# Fitting an antibody to a DUF3572 protein

How do you cover a patch of hydrocarbon that has charges of both signs around it? That is the problem on our target, a DUF3572 domain-containing protein from Kiloniellaceae. The site is mostly helical, with leucines, alanines and prolines close to acids and arginines. Burying the nonpolar groups generally pays, while burying a charge without a partner costs.

Here is the target: MISEKEQAEQLAASALSWIAQDPDRLGRFLAICGVGPAEIRERVGDPAFMGGILDFLLAHEPDLIEFAEWAGVEPSFPMQIRPALPGGEDYHYS

And here is our starting antibody Fv: VH: EVQLVESGGGLVQPGGSLRLSCAASEFIFSDYDMSWVRQAPGKGLEWVSVIYTDGSTNYADSVKGRFTISRDNSKNTLYLQMNSLRAEDTGVYYCARDLYNIFFYWGQGTLVTVSS VL: DIQMTQSPSSLSASVGDRVTITCQASQDIRYELNWYQQKPGKAPKLLIFDVMFSLTGVPSRFSASGSGTDFTFTISSLQPEDIATYYCHQNHSLPVTFGQGTRLEIK

Folding the sequences together gives this model.
């Protein structure tokens, strides 16, 4: 049985793979994070960075819905699991 | 989908000049770095030049001083001014949408032939 | 300048074969290694960047691995539509450079 933190990390890793498939989405993600593609590899083990990946999805509903369909999860799940990663304490709001 | 269309290639004598254009559409042109990459007939790929969103530029040593990359964001167009052309400049010239020097989208290419 | 050495320069294989192409950088480029496919008469097409990220529409039979100076591109089960020339490319430092290419044919 994996923890909610591990579930959130797995979801964020899946989201990163999905973001990278589309160069326009990737470009927006990199610009918002202020990093280049090589820095992604360095940051992938950082739970705060993983939270930021989920934040990218949560900030844009069309991306969130499309990702959820691709990943086979409920569209509400990324918001529900976000608090398990650093910086997610405010996401239960709404 | 992203569209990049090169034009301006042709036959030119050594020492001549040529200006290539790349018309961009289906994306916000001013948000992206742009590169030129060339391919001599039957050979591999060679990066030529990049122009960044802030207007700064870099060039391969083989073209520095002879080629000038520029962009006109109001026309969504990338340019390559090629002066003092040499036989070794012969090839297909591609424009590419550049993100951290990775070439995610390419045009169809335009052929430049430098020959007497 | 960073030299990229691909091998083999050409390769002939049967449909269903596992195909491996290697790329060696003259210095450490971390993970900044990208793979392009170029079909005859066409522009190159990016398949995989930073070793690990595949673009939309790239078949799962294409994969890459490596870091530092030694990199591998693999087609797990060769298909007829995979006939192309494959290039590795480093974006670690300017001038960005490509391998010499590997021309892949079906036996």
């Amino acid at each position: 049985m994996i923890s909610e933190k591990e579930q959130a990390e797995q979801l964020a890793a899946s989201a990163l793979s999905w973001i990278a498939q589309d160069p326009d989405r990737l470009g927006r993600f990199l610009a918002i994070c202020g990093v280049g593609p090589a820095e992604i590899r360095e940051r992938v083990g950082d739970p705060a960075f993983m939270g930021g990946i989920l934040d990218f999805l949560l900030a844009h509903e069309p991306d969130l819905i499309e990702f959820a369909e691709w990943a086979g999860v409920e569209p509400s799940f990324p918001m529900q699991i976000r608090p398990a990663l650093p910086g997610g304490e405010d996401y239960h709001y709404s | 989908e992203v569209q990049l269309v090169e034009s301006g290639g042709g036959l030119v004598q050594p020492g001549g000049s040529l200006r290539l254009s790349c018309a961009a559409s289906e994306f916000i042109f001013s948000d992206y770095d742009m590169s030129w990459v060339r391919q001599a007939p039957g050979k591999g790929l060679e990066w030529v030049s990049v122009i960044y969103t802030d207007g700064s530029t870099n060039y391969a040593d083989s073209v520095k001083g002879r080629f000038t990359i520029s962009r006109d964001n109001s026309k969504n167009t990338l340019y390559l001014q090629m002066n003092s052309l040499r036989a070794e400049d012969t090839g297909v010239y591609y424009c590419a949408r550049d993100l951290y020097n990775i070439f995610f989208y390419w045009g169809q290419g335009t052929l430049v032939t430098v020959s007497s | 300048d960073i030299q990229m050495t691909q091998s083999p320069s050409s390769l002939s294989a049967s449909v269903g074969d596992r195909v491996t192409i290697t790329c060696q950088a003259s210095q450490d480029i971390r993970y900044e290694l990208n793979w392009y496919q170029q079909k005859p008469g066409k522009a190159p097409k990016l398949l995989i960047f930073d070793v690990m990220f595949s673009l939309t529409g790239v078949p799962s039979r294409f994969s890459a691995s490596g870091s530092g100076t030694d990199f591998t591109f693999t087609i797990s089960s060769l298909q007829p539509e995979d006939i192309a020339t494959y290039y590795c490319h480093q974006n670690h430092s300017l001038p960005v450079t490509f391998g010499q290419g590997t021309r892949l044919e079906i036996k």

Every structure and outcome we discuss is a computed prediction rather than a measurement, and real binding may differ.

Antibody residues are labelled HC for heavy chain or LC for light chain, numbered sequentially along each. Unlabelled residues are the target's. Each mutant is built on the best design so far and compared with it.

## LC T56R

We begin in CDR-L2, where LC Thr56 hydrogen-bonds to the backbone of Gln21. Arginine here is predicted to improve binding, so we carry it forward. The backbone-to-backbone bond survives, and the longer side chain lies against Gln21. That added contact probably outweighs the nearby like charge of Arg25.

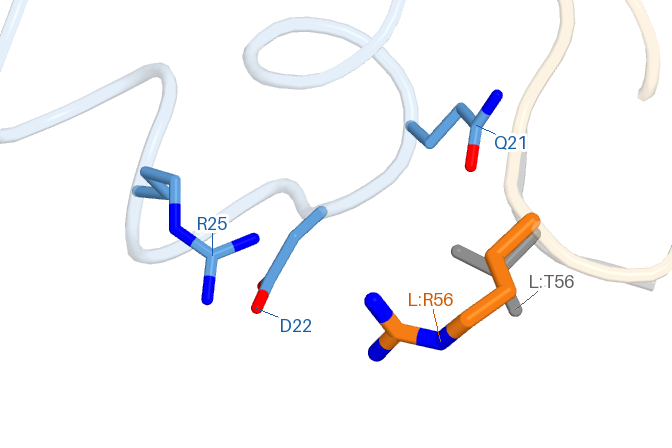
LC T56R with Gln21, Asp22 and Arg25, showing the old side chain in gray, the new in orange and target residues in blue. In every panel, a dashed line is a polar contact in that particular model; the text counts only contacts that most of the models share.

## LC D50E and LC S54A

In the same loop, LC Asp50 touches Pro37 and hydrogen-bonds to the Ala38 backbone, while LC Ser54 grazes Ala20 and Gln21. With glutamate and alanine, predicted binding is about the same, and we keep neither. LC Glu50 trades the hydrogen bond for packing against Ala38, perhaps an even exchange, and LC Ala54 stays marginal.

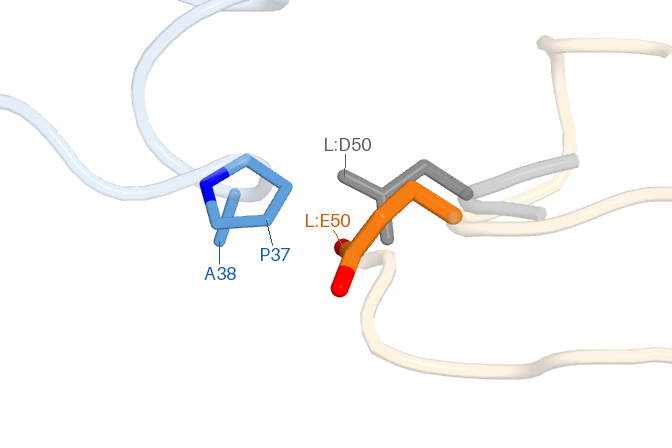
LC D50E beside Pro37 and Ala38.

## HC Y32H and LC F53W

HC Tyr32, in CDR-H1, hydrogen-bonds to Asp24. LC Phe53, in CDR-L2, rests on Leu16, Ala20 and Ile40. Put in histidine and tryptophan, and the modelled interface improves: this becomes the best design so far. HC His32 only brushes Asp24, and LC Trp53 covers Leu16, Ser17 and Ala20. The broader ring may suit that helix face, but we cannot divide the credit between the swaps.

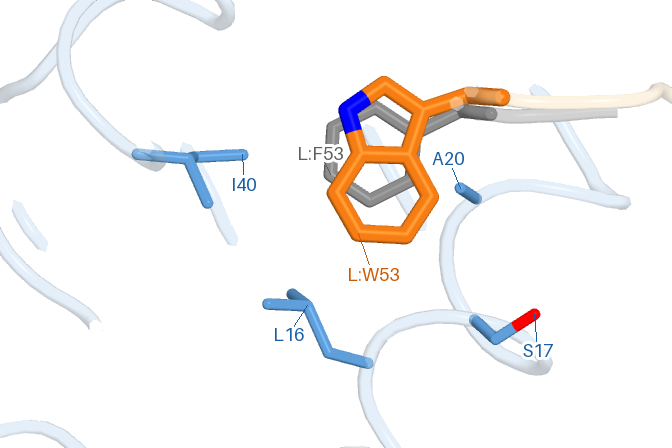
LC F53W among Leu16, Ser17, Ala20 and Ile40.

## LC M52W and LC L55S

Within CDR-L2, LC Met52 lies against Arg41 and LC Leu55 against Gln21. The mutant with tryptophan and serine is far less likely to bind, by the model. LC Trp52 still meets Arg41, but LC Ser55 hardly reaches Gln21. Lost packing, awkward bulk or both could be responsible, despite a new salt bridge from LC Arg56 to Asp22.

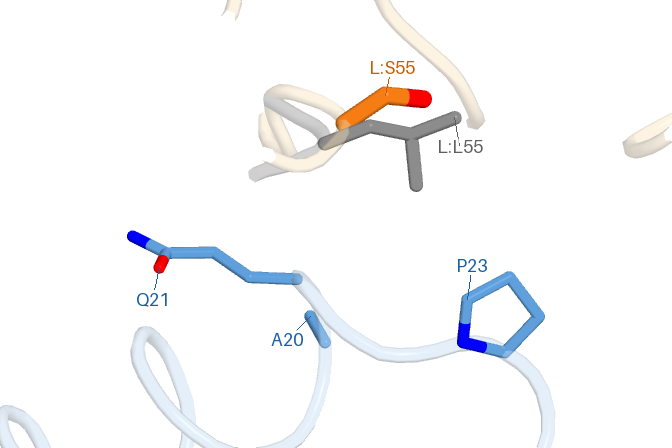
LC L55S with Ala20, Gln21 and Pro23.

## HC I102T and LC S54E

HC Ile102, in CDR-H3, skims Pro37, and LC Ser54 skims Ala20 and Gln21. Swapping in threonine and glutamate is predicted to impair binding severely. The model cannot place this mutant reliably on the target, and such faint original contacts do not explain why.

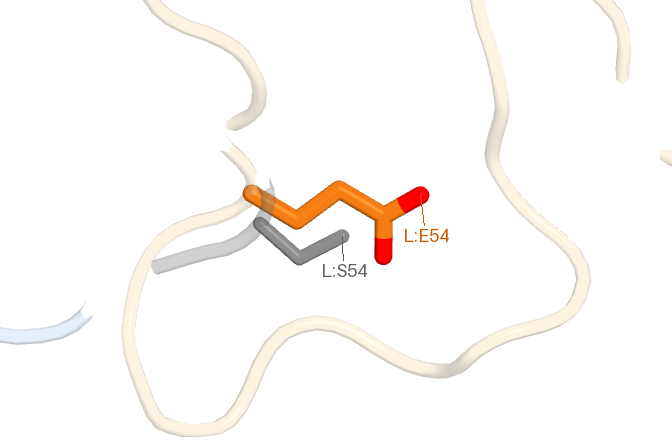
LC S54E, with no target residue near enough to draw.

## HC L99W and LC L55M

HC Leu99 in CDR-H3 sits on Leu26, and LC Leu55 touches Gln21. With tryptophan and methionine, the modelled interface deteriorates. HC Trp99 extends to Gly27, Leu30 and Pro37, while LC Met55 moves to Pro23. But look at the neighbours: HC Tyr100 loses Leu30 and its hydrogen bond to the Val35 backbone, and HC Phe104 loses Leu26. The big ring seems to gain contacts at their expense.

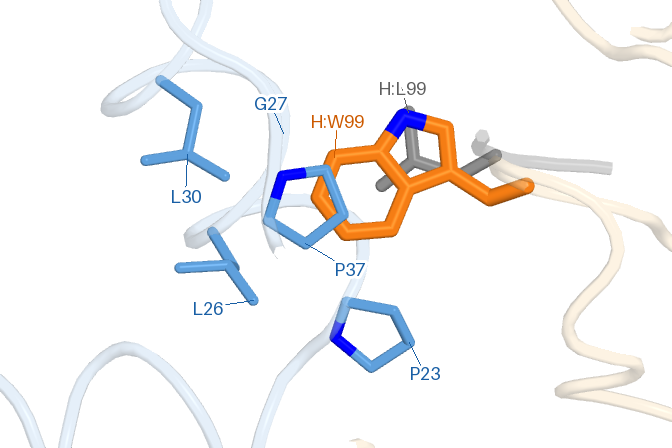
HC L99W amid Pro23, Leu26, Gly27, Leu30 and Pro37.

## HC L99V and HC F104A

HC Leu99 shares Leu26 with HC Phe104, which also covers Pro23. Shrinking them to valine and alanine makes the antibody much less likely to bind, by the model. No dependable bound structure emerges. Presumably the pair removes too much nonpolar surface from CDR-H3.

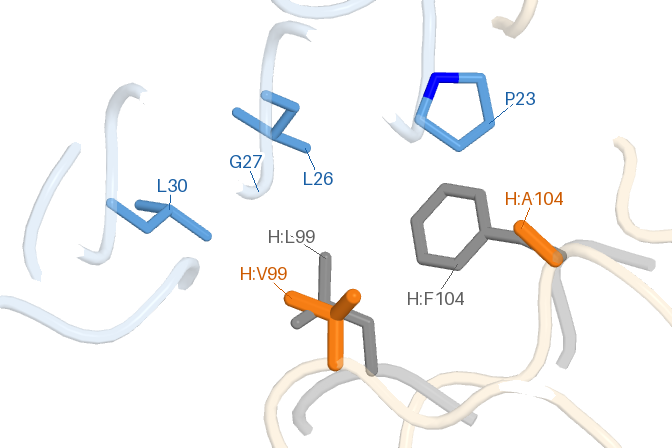
HC L99V and HC F104A with Pro23, Leu26, Gly27 and Leu30.

## LC M52F and LC W53F

LC Met52 contacts Arg41, and LC Trp53 contacts Leu16, Ser17 and Ala20. Make both phenylalanine, and the modelled interface holds about level, so the best design so far stands. LC Phe52 stays on Arg41, and LC Phe53 exchanges Ser17 for Ile40. Apparently the two rings supply comparable packing.

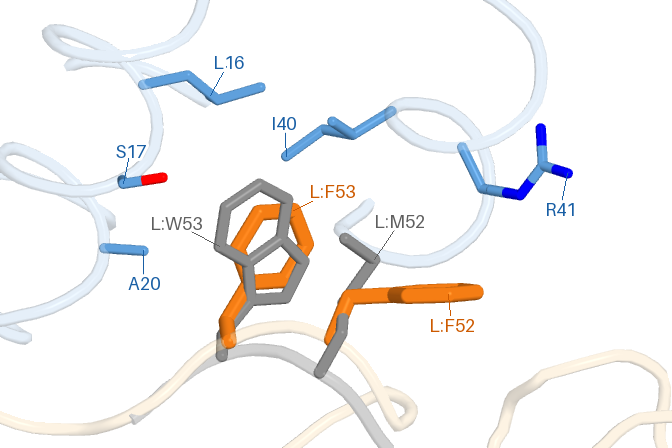
LC W53F and LC M52F with Leu16, Ser17, Ala20, Ile40 and Arg41.

## HC Y100I and LC M52Y

HC Tyr100, in CDR-H3, spreads over Leu30, Val35, Gly36 and Pro37 and hydrogen-bonds to the Val35 backbone. LC Met52 leans on Arg41. With isoleucine and tyrosine in their places, the modelled interface deteriorates sharply. HC Ile100 retains only Pro37. That loss is the likelier cause, since LC Tyr52 keeps its packing and adds a hydrogen bond to Arg41.

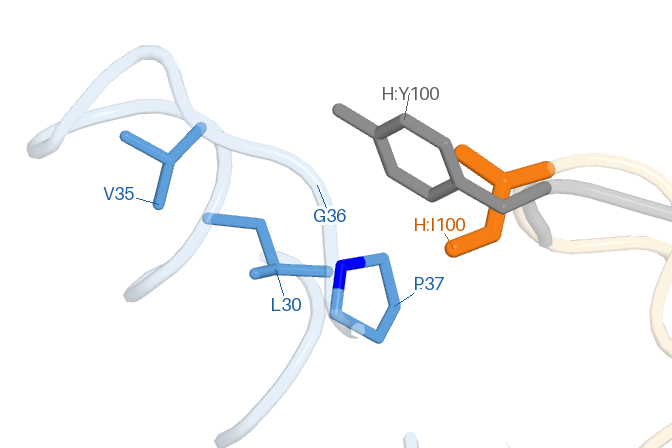
HC Y100I beside Leu30, Val35, Gly36 and Pro37.

## LC E32I and LC D50I

LC Glu32, in CDR-L1, touches Ala38, and LC Asp50 hydrogen-bonds to that residue's backbone. Turning both acids into isoleucine is predicted to impair binding. LC Ile32 still touches Ala38. LC Ile50 meets Pro37 and makes a backbone hydrogen bond with Arg41, but the bond to Ala38 is gone. Removing negative charge near Arg41 may also hurt.

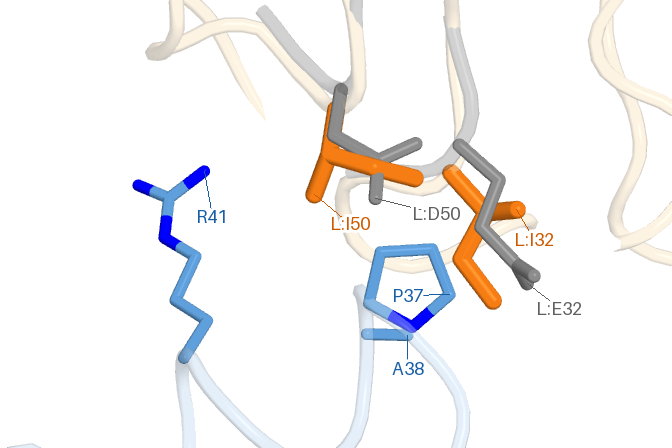
LC D50I and LC E32I near Pro37, Ala38 and Arg41.

## HC L99F and LC F49L

HC Leu99 and the framework residue LC Phe49 both press on Leu26, and the latter also on Ala20. What if they trade side chains? The mutant is far less likely to bind, by the model, and has no trustworthy bound arrangement to inspect. Overall composition is unchanged, which suggests that the placement of each shape matters.

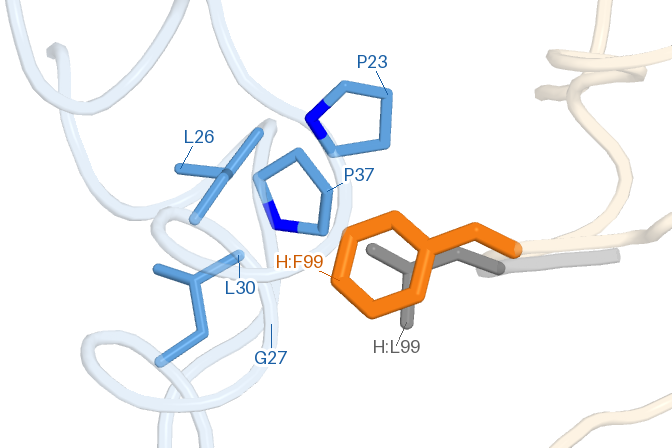
HC L99F with Pro23, Leu26, Gly27, Leu30 and Pro37.

## HC I28D

HC Ile28, in CDR-H1, has no consistent contact with the target. Aspartate leaves predicted binding essentially unchanged, and we do not keep it. It finds no partner either, so this position probably lies outside the interface.

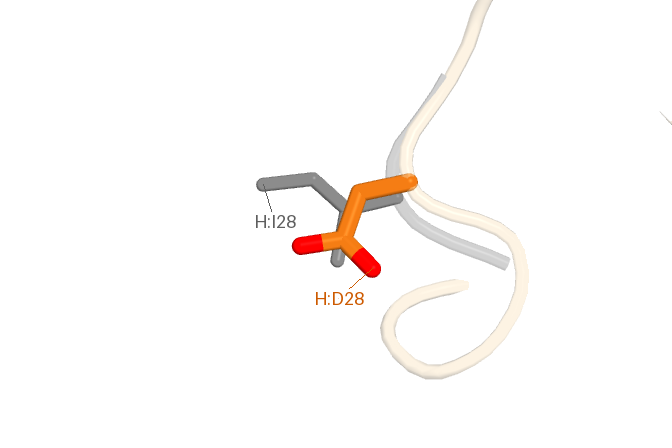
HC I28D, with no target residue close enough to show.

## HC Y100R

Back to HC Tyr100, lying across Leu30 and the stretch from Val35 to Pro37. Arginine, as the only swap, is predicted to impair binding greatly. HC Arg100 still hydrogen-bonds to the Val35 backbone and touches Pro37, but the other packing disappears. We can infer that the hydrogen bond is not enough without the flat ring.

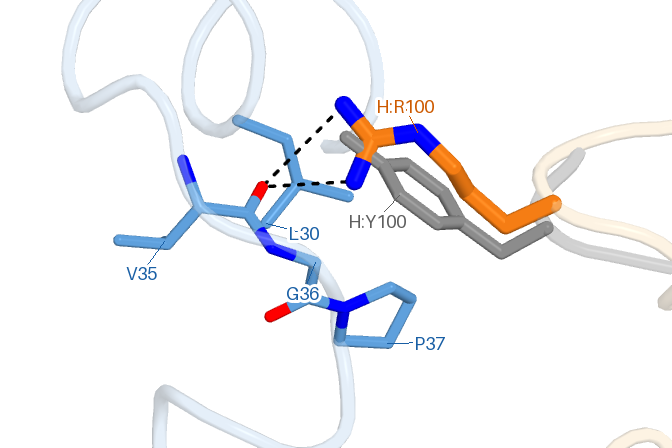
HC Y100R against Leu30, Val35, Gly36 and Pro37.

## LC L55S

Now LC Leu55, which rests on Gln21, becomes serine on its own. The modelled interface deteriorates. Serine scarcely meets Gln21, HC Phe104 leaves Leu26, and LC Arg56 loses its backbone bond to Gln21 while gaining a salt bridge to Asp22. Leucine may help seat this region. The drop was larger alongside LC M52W, so that tryptophan probably did harm of its own.

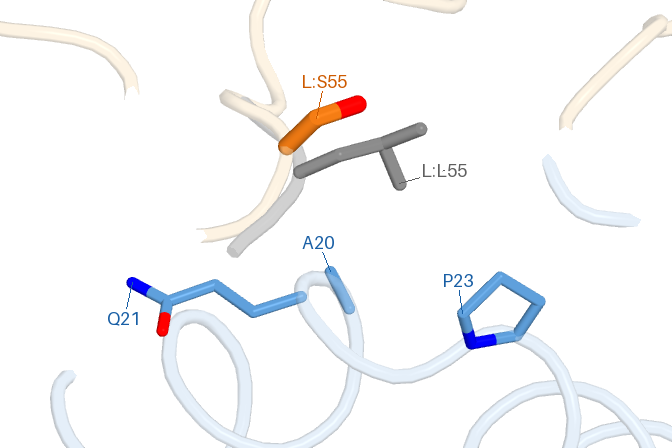
LC L55S near Ala20, Gln21 and Pro23.

## LC W53F and LC L55Q

LC Trp53 covers Leu16, Ser17 and Ala20, with LC Leu55 nearby on Gln21. Given phenylalanine and glutamine, the antibody is less likely to bind, by the model. LC Phe53 again shifts from Ser17 to Ile40, and LC Gln55 replaces packing with a hydrogen bond to the Ala20 backbone. Because LC W53F was tolerated in another pairing, suspicion falls on the glutamine.

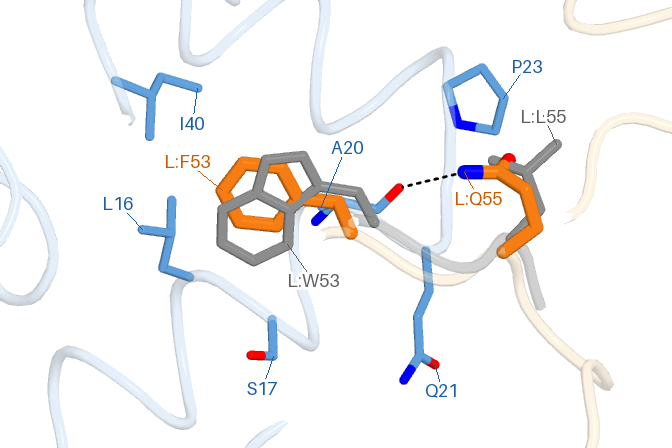
LC W53F and LC L55Q with Leu16, Ser17, Ala20, Gln21, Pro23 and Ile40.

## HC Y100L and LC L55F

Here leucine replaces HC Tyr100 over Leu30 and Val35 through Pro37, and phenylalanine replaces LC Leu55 at Gln21. The modelled interface deteriorates badly. HC Leu100 holds only Pro37, LC Phe55 moves onto Pro23, and HC Phe104 loses Leu26. The missing tyrosine could account for this, though the LC swap may contribute.

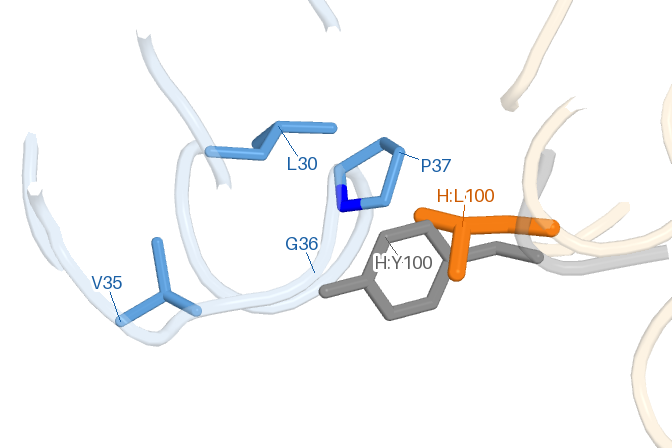
HC Y100L with Leu30, Val35, Gly36 and Pro37.

## LC Y31S and LC M52D

LC Tyr31, in CDR-L1, and LC Met52 both lie against Arg41. Changing them to serine and aspartate is predicted to improve binding, and we carry both forward. LC Ser31 makes only glancing contact, while LC Asp52 forms a salt bridge with Arg41. LC Asp50 now bridges to Arg41 too, LC Arg30 pairs with Glu39, and HC Leu99 reaches Leu30, although LC Trp53 leaves Ser17. Matching the arginine's charge plausibly beats merely packing against it, and serine may make room, but neither swap is tested alone.

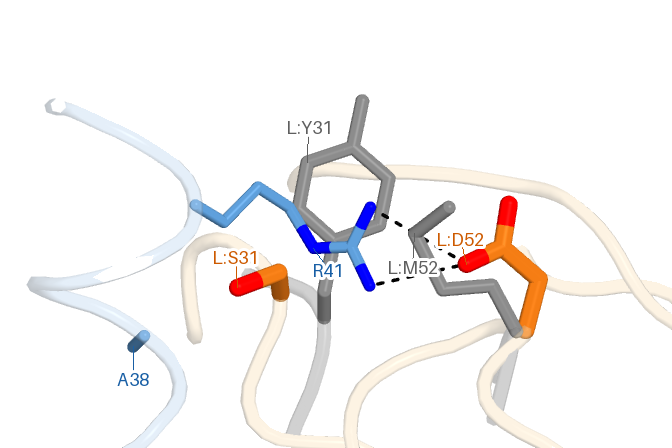
LC Y31S and LC M52D beside Ala38 and Arg41.

## HC L99M and HC I102F

HC Leu99 now touches Leu26 and Leu30, while HC Ile102 just grazes Pro37. With methionine and phenylalanine, the mutant is much less likely to bind, by the model. HC Met99 trades Leu30 for Gly27, and HC Phe102 settles on Pro37. Meanwhile HC Phe104 loses Leu26, LC Phe49 loses Pro37, and LC Arg30 parts from Glu39. The newcomers may be displacing well-placed neighbours.

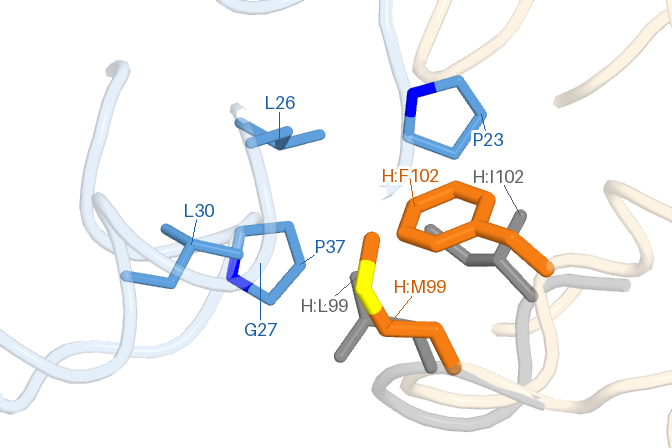
HC L99M and HC I102F among Pro23, Leu26, Gly27, Leu30 and Pro37.

## The resulting design

The overall best combines HC Y32H with LC Y31S, M52D, F53W and T56R. By the model, it is far more likely to bind than our starting antibody, and its interface is predicted with confidence.

Here is its sequence: VH: EVQLVESGGGLVQPGGSLRLSCAASEFIFSDHDMSWVRQAPGKGLEWVSVIYTDGSTNYADSVKGRFTISRDNSKNTLYLQMNSLRAEDTGVYYCARDLYNIFFYWGQGTLVTVSS VL: DIQMTQSPSSLSASVGDRVTITCQASQDIRSELNWYQQKPGKAPKLLIFDVDWSLRGVPSRFSASGSGTDFTFTISSLQPEDIATYYCHQNHSLPVTFGQGTRLEIK

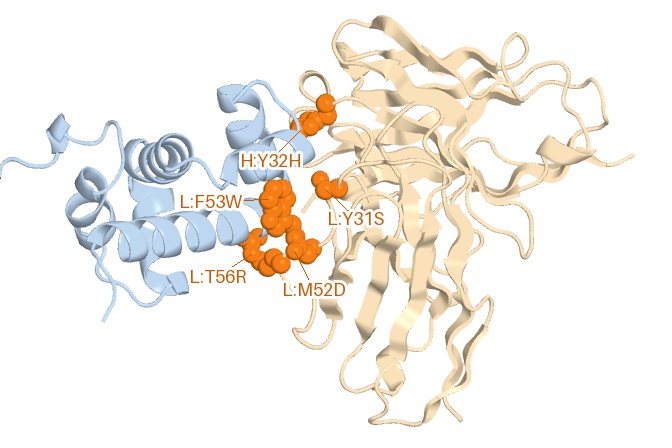
The whole final complex, with the target pale blue, the antibody pale orange and side chains that differ from the start as orange spheres.

So what does this target want? Over Pro23, Leu26, Leu30 and Pro37, the predictions favor a closely fitted set of side chains: leucine at HC 99 and aromatic rings at HC 100, HC 104, HC 105 and LC 49. HC Tyr100 has the clearest support, offering both a broad face and a hydrogen bond to the Val35 backbone.

Along Leu16 to Pro23, they favor an aromatic at LC 53, leucine at LC 55 and arginine at LC 56. At the charged rim, the preferred design supplies opposite charges: LC Asp50 and LC Asp52 for Arg41, LC Arg30 for Glu39 and Glu42, and HC Arg97 for Asp24.

The predictions argue against replacing HC Tyr100 or LC Leu55. On the weaker evidence of paired swaps, they also discourage reshaping HC 99, HC 102, HC 104 or LC 49, putting tryptophan at LC 52, or making the acids near Ala38 nonpolar. And when a larger side chain gains contacts, check what its neighbours have given up.